Interviewer: The target is the bacterial flagellar protein FliJ: MKKFSFRLETVLKVKERKEEELKRQLMHITGLKIEQEKILQETKNKRAQKIKEKNLENQGSLNVARLIYFEQHLNMLLLKIDMTENKIKDLEKQADIKRKEVVEASRERKTFEKLKERDFKLFKQAVLYNEQKDLDEIAITKFNRKEQHTV

The starting minibinder is: SRRAMIVRILATDPEVGKLFERVLELWEEDDPESIEEAQRALARLRKMIEKAIKKEARRGKGR

Structure prediction before any mutation:
Amino acid sequence: MKKFSFRLETVLKVKERKEEELKRQLMHITGLKIEQEKILQETKNKRAQKIKEKNLENQGSLNVARLIYFEQHLNMLLLKIDMTENKIKDLEKQADIKRKEVVEASRERKTFEKLKERDFKLFKQAVLYNEQKDLDEIAITKFNRKEQHTV
Amino acid sequence: SRRAMIVRILATDPEVGKLFERVLELWEEDDPESIEEAQRALARLRKMIEKAIKKEARRGKGR
């Protein structure tokens, strides 16, 4: 009894592995973006808190050195916010590109899966045809033996 | 703009970026020694940023 073997099985496995690798890359990019979004929110919270601290010190005795300290710190936090927002935009662009690559790899894998399904259907039909032919040959042989035996 | 250029330098130059993050870390410690070190690191950071800005201007003129 012949076993089914898909002639392009190695190609299908390559396509499957490519699709899986691209999906892992997309998950990695998405994870990096989520991490940057957390950093963005934390930095915004720190800046908001530092503004409150500056306002409270303005109600008391204030000196120029403390004002400079607050303004320098607030400016540096704003620079980090801008950097983080730019990084998030870049990661979203990378994710968009990767999503398109995943879609294309998925289409390629599905094409080979359909070919395998078609080949398996044809294989099953061939098996059934040969089994019917073998049964017909057995019946003819038994009929011929009965004819010879009765003479 | 100058701010956009500074942001790009912070994001792309590893040495400048590391010093920037160290300044922020030192300010979060909020003790007198850490604040003094942050001020020295900030002064150095400003010099590195100015040098990077001048380097970019020379490349534009040289081409």
């Amino acid at each position: 009894m012949k076993k089914f073997s898909f002639r392009l099985e190695t190609v299908l496995k390559v396509k499957e592995r490519k699709e899986e690798e691209l999906k892992r890359q997309l998950m990695h990019i998405t994870g990096l973006k989520i991490e940057q979004e957390k950093i963005l929110q934390e930095t915004k919270n720190k800046r908001a808190q530092k503004i409150k601290e500056k306002n409270l010190e303005n109600q008391g005795s204030l000196n120029v050195a403390r004002l400079i300290y607050f303004e320098q710190h607030l400016n540096m936090l704003l620079l980090k916010i801008d950097m983080t927002e730019n990084k998030i935009k870049d990661l979203e662009k990378q994710a968009d590109i990767k999503r398109k690559e995943v879609v294309e790899a998925s289409r390629e894998r599905k094409t080979f899966e359909k070919l395998k399904e078609r080949d398996f259907k044809l294989f099953k039909q061939a098996v059934l045809y040969n089994e019917q032919k073998d049964l017909d040959e057995i019946a003819i042989t038994k009929f011929n033996r009965k004819e010879q035996h009765t003479v | 703009s100058r701010r956009a250029m500074i942001v790009r330098i912070l994001a792309t130059d590893p040495e400048v970026g590391k010093l920037f993050e160290r300044v922020l870390e030192l300010w979060e410690e909020d003790d007198p020694e850490s604040i003094e070190e942050a001020q020295r690191a900030l002064a150095r950071l400003r010099k590195m940023i100015e040098k990077a800005i001048k380097k970019e201007a020379r490349r534009g003129k040289g081409r």

Designer: Every structure and change in binding described here is predicted, and none is measured.

Interviewer: What happens when the binder gets F20I and E28D?

Designer: The predicted loss is large, with no reliable bound pose. F20, on helix 2, lay against target M76, L79, K80 and M83, while E28 formed a salt bridge with target K46. Isoleucine may fill that broad patch poorly, though the replacements aren't separated here.

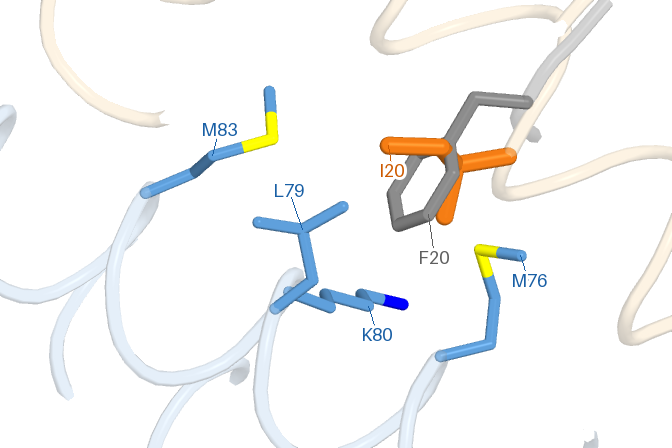
F20I beside target M76, L79, K80 and M83, with the old side chain gray, the new orange and target residues blue. These views use one predicted model apiece and draw its polar contacts as dashes; the description keeps to bonds found in a majority of the models.

Interviewer: And V7K with L10V, on helix 1?

Designer: Predicted affinity is much lower. K7 gains a salt bridge to target D82, but the shorter V10 loses target L79, and binder R3, I6 and L42 also lose hydrophobic contacts. The new charge pair apparently cannot make up for thinner packing.

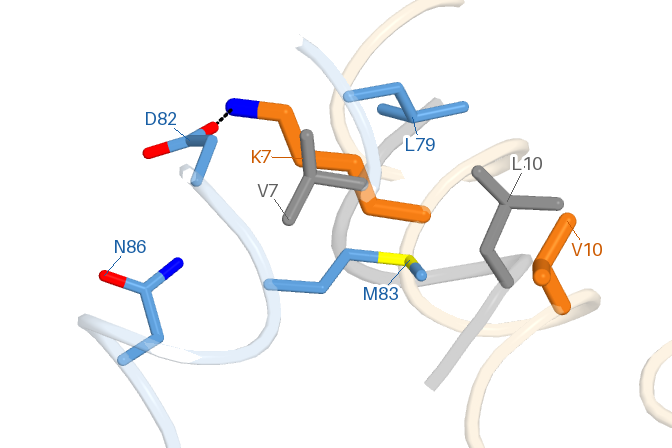
V7K and L10V with target L79, D82, M83 and N86.

Interviewer: How about I6Q and L45F?

Designer: The prediction is essentially unchanged. Q6 still meets target L79 and F45 still meets M76, although binder F20 slips off M83. Both positions seem to allow some variety.

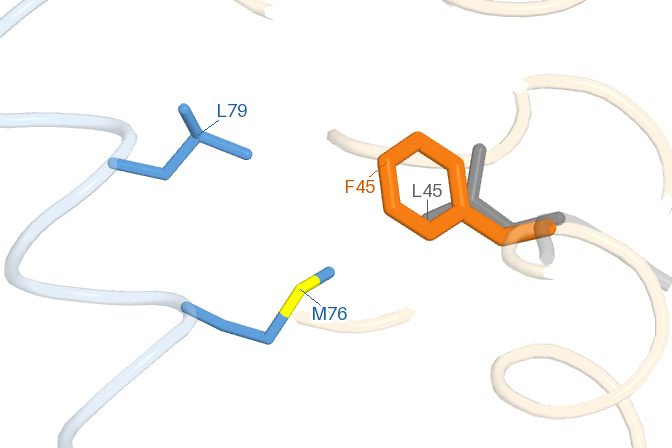
L45F near target M76 and L79.

Interviewer: What do F20L and W27A do?

Designer: The modelled interface deteriorates sharply. L20 no longer reaches target L79. W27 covered target Y69, Q72, H73 and M76, whereas alanine keeps only H73 and a backbone hydrogen bond to Y69. Removing both aromatic side chains probably leaves too much surface uncovered.

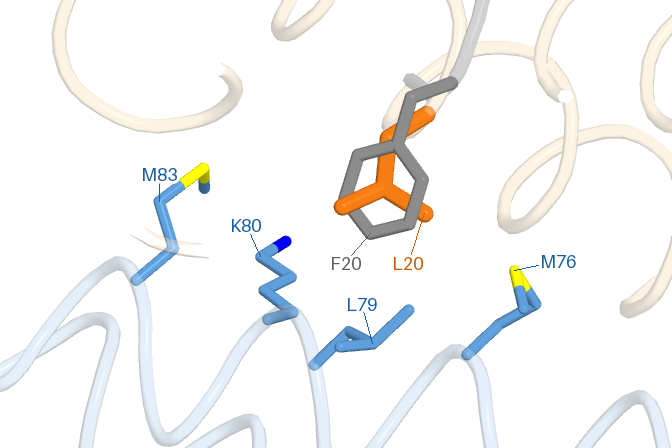
F20L facing target M76, L79, K80 and M83.

Interviewer: Next, I6L with E21N?

Designer: That is expected to hurt. L6 only grazes target L79, and position 21 trades its salt bridge with target K80 for a hydrogen bond. Binder Q39 also loses its hydrogen bond to Q72. Any of these could contribute.

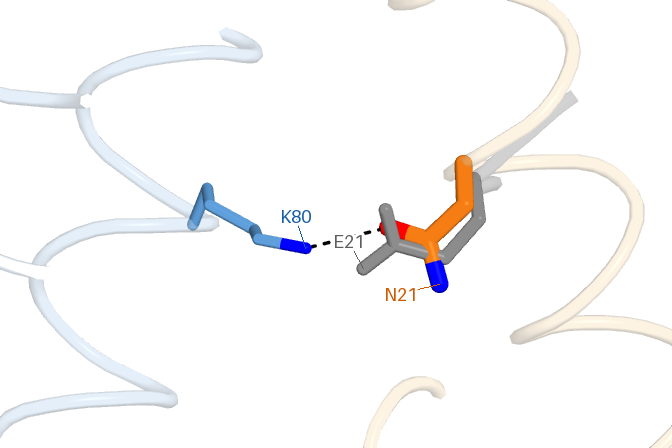
E21N next to target K80.

Interviewer: What about R3E and F20W?

Designer: They bring a large predicted loss, and no dependable pose emerges. R3 paired with target D82, which glutamate would likely repel. Tryptophan may also be too bulky for the site F20 occupied.

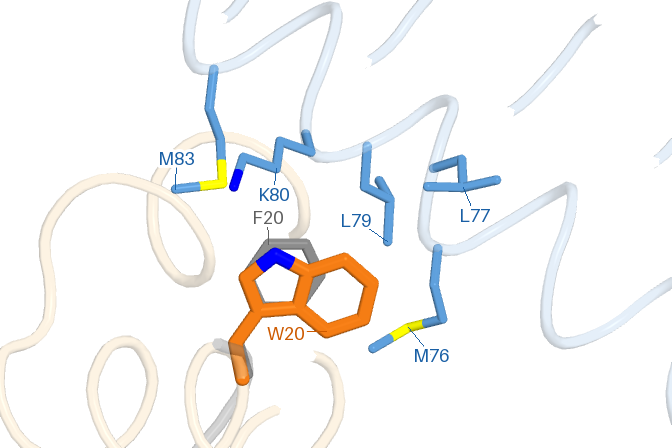
F20W, laid onto the parent's pose, with target M76, L77, L79, K80 and M83.

Interviewer: How does the mutant with A11M and I35V fare?

Designer: The modelled interface improves, and this becomes the parent sequence. A11, on helix 1, hardly reached target M83; the long, flexible methionine lies against M83, N86 and K87. V35 keeps isoleucine's contact with target Y69. The added coverage is a plausible cause, though the replacements come together.

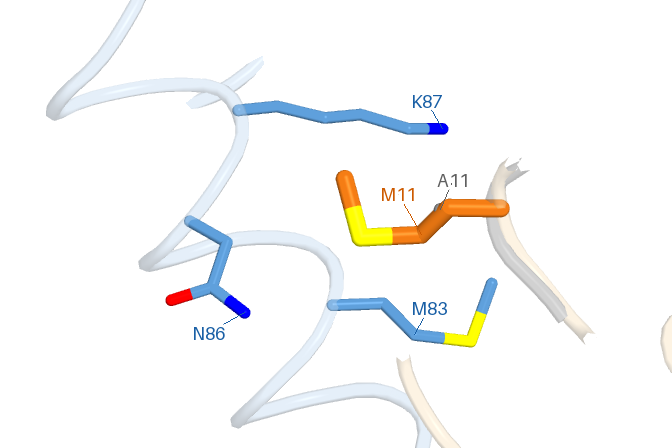
A11M alongside target M83, N86 and K87.

Interviewer: And W27F with L42Y?

Designer: Predicted affinity is higher, so both carry forward into the parent sequence. F27 retains target Y69, Q72, H73 and M76, and Y42, on helix 3, retains Q72 and M76. Binder A38 and Q39 now rest against Y69, suggesting that the two rings together let helix 3 fit more snugly.

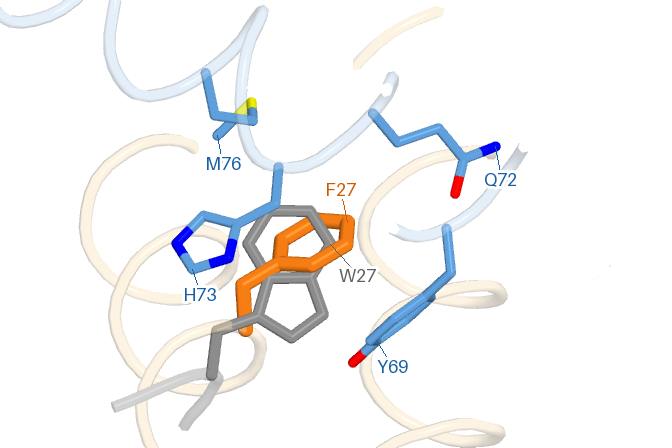
W27F against target Y69, Q72, H73 and M76.

Interviewer: What follows from R46L and K54P, on the binder's helix 3?

Designer: The prediction holds level, so the parent sequence stays. Neither position has a lasting target contact before or after. Proline usually disrupts helices, but this one may lie far enough along to spare the binding face.

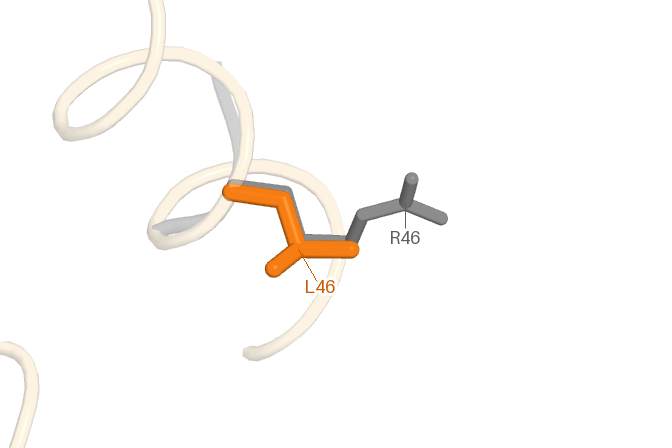
R46L, with no target residue close enough to draw.

Interviewer: And R46L paired with I53V?

Designer: There is no appreciable predicted change. Both sit off the interface. Elsewhere, binder Q39 and Y42 gain hydrogen bonds to target Q72 and N75, while I6 and A38 lose their packing, perhaps an even trade.

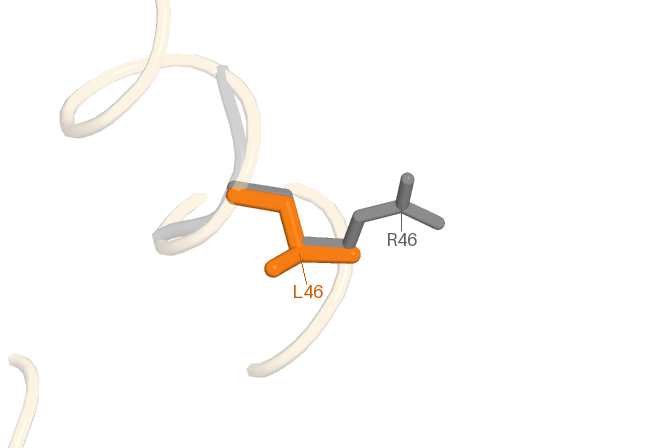
R46L in this mutant, again without a target residue in drawing range.

Interviewer: What about E28D with G60R?

Designer: Predicted affinity is about the same. The shorter D28 keeps the salt bridge to target K46 and adds a hydrogen bond to H73, while R60 stays clear of the target. This points to F20I as the likelier problem in the first mutant, although the parent differed.

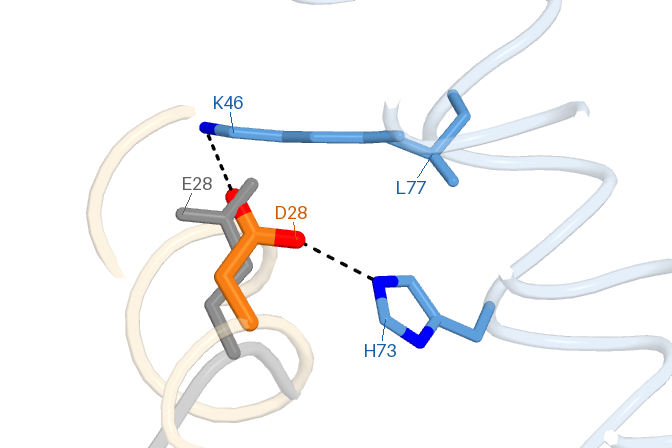
E28D with target K46, H73 and L77.

Interviewer: How do R3V and A38G turn out?

Designer: They are predicted to be neutral. V3 gives up the salt bridge to target D82 and packing with L78 and L79, and G38 leaves Y69. Those contacts seem dispensable, or are offset by new ones, such as binder D30 pairing with target K50.

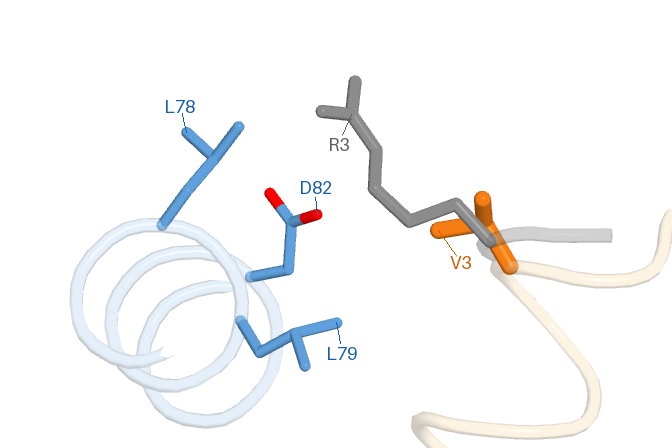
R3V near target L78, L79 and D82.

Interviewer: And L10M with A38V?

Designer: The modelled interface is comparable to the parent's. M10 covers target L79 and M83 as leucine did, and V38 stays on Y69. Methionine seems to supply the reach that valine lacked at position 10.

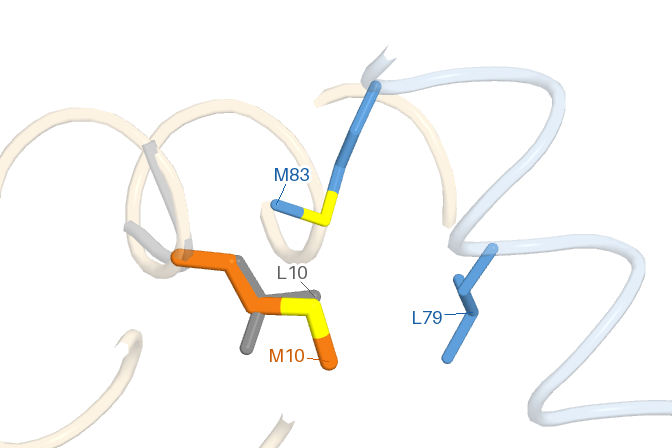
L10M beside target L79 and M83.

Interviewer: What do E21N and L45P give?

Designer: A predicted loss. N21 again offers target K80 a hydrogen bond in place of a salt bridge, and P45 loses M76. Binder A38, Q39 and Y42 shed packing too, so proline may be distorting helix 3 where it meets the target.

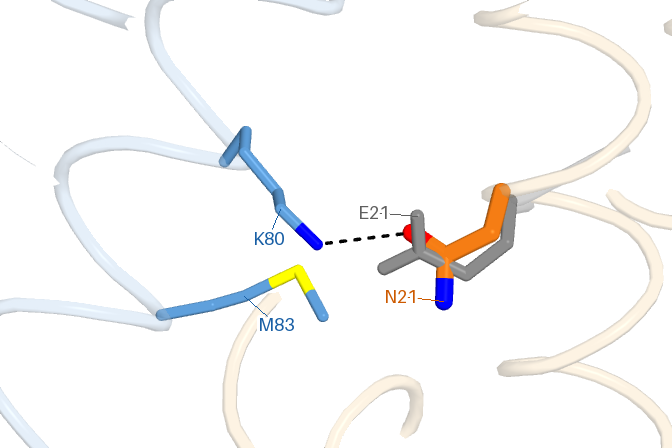
E21N with target K80 and M83.

Interviewer: How about V7I and F27P?

Designer: They are expected to hurt badly. I7 preserves contact with target D82 and M83, but P27 loses everything the ring touched. Nearby, binder V23 leaves M76 and E28 loses its bridge to K46. Proline is the likelier cause, removing a large side chain and probably disturbing helix 2.

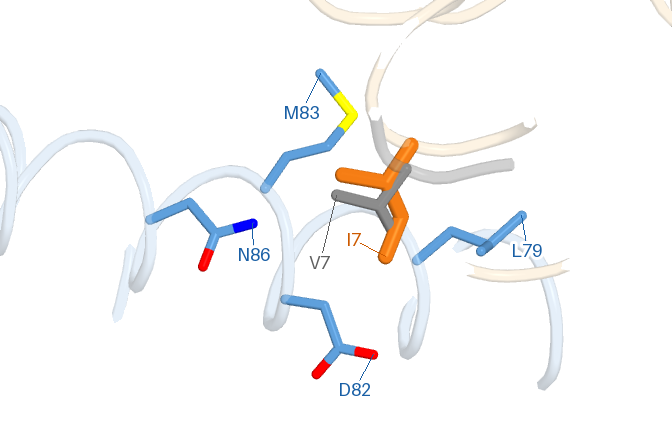
V7I near target L79, D82, M83 and N86.

Interviewer: And M11Y with E21I?

Designer: Predicted affinity is lower. Y11 keeps target K87 but loses M83 and N86, perhaps because a rigid ring cannot follow methionine's path. I21 also lets go of target K80, so the cost could come from either.

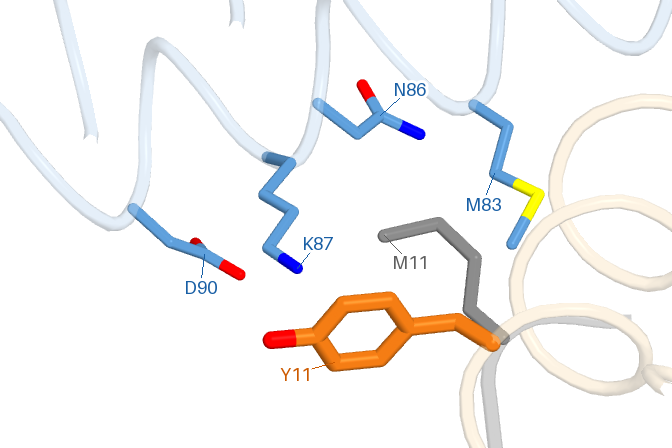
M11Y with target M83, N86, K87 and D90.

Interviewer: What happens with F20Y and E21D?

Designer: The prediction barely moves. Y20 keeps phenylalanine's packing and adds hydrogen bonds to the target backbone at M76 and K80. D21 loses its hold on K80. The changes may cancel, or that salt bridge may matter less than it appeared to.

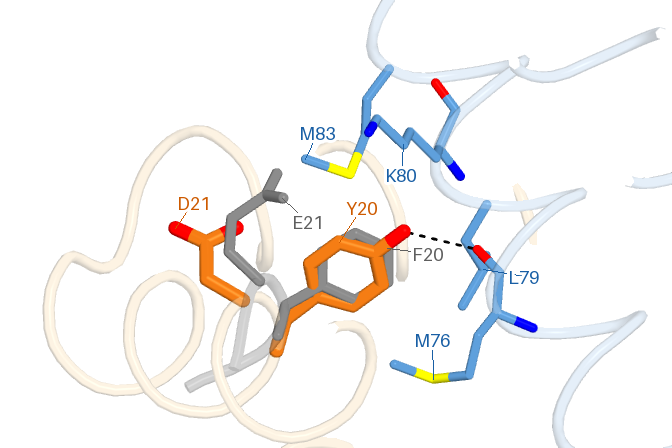
F20Y and E21D beside target M76, L79, K80 and M83.

Interviewer: Which design comes out best overall?

Designer: The parent sequence carrying A11M, W27F, I35V and L42Y. Its predicted affinity is much higher than the starting design's, and its interface is modelled with confidence: SRRAMIVRILMTDPEVGKLFERVLELFEEDDPESVEEAQRAYARLRKMIEKAIKKEARRGKGR

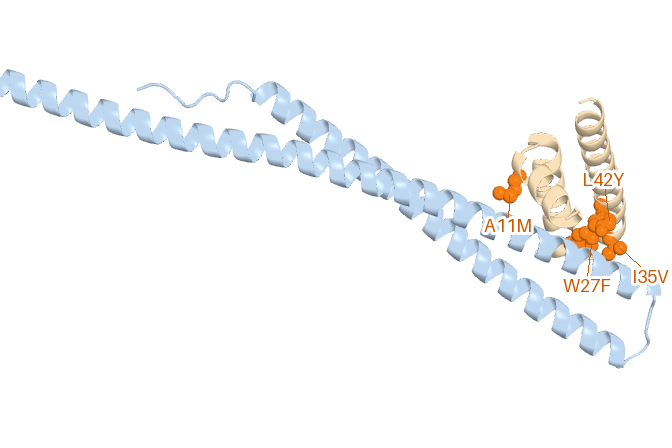
The whole final complex, with the target pale blue, the binder pale orange and side chains that differ from the start as orange spheres.

Interviewer: What does this target want from a binder?

Designer: The predictions favor broad, largely hydrophobic coverage of the target's helical face from Y69 to K87, especially M76, L79 and M83. Binder positions 20 and 27 appear central, and both suit aromatics: phenylalanine or tyrosine at 20, phenylalanine or tryptophan at 27. Leucine or methionine at 10 and methionine at 11 cover the M83 end, while Y42 accompanies F27 over Q72 and M76. Binder V7, V23, L24 and L45 complete the hydrophobic face, though V23 and L24 are never varied.

At the edges, the predictions favor acidic residues facing target K46 and K80, although the K80 bridge can be lost alongside F20Y. Binder positions 3, 38, 46, 53, 54 and 60 tolerate some change.

The predictions argue against proline at 27 or 45, alanine at 27, and isoleucine, leucine or tryptophan at 20. Mutants with E3, with K7 and V10, with Y11, or with asparagine or isoleucine at 21 also show predicted losses. Because every replacement comes paired with another, these preferences remain inferences.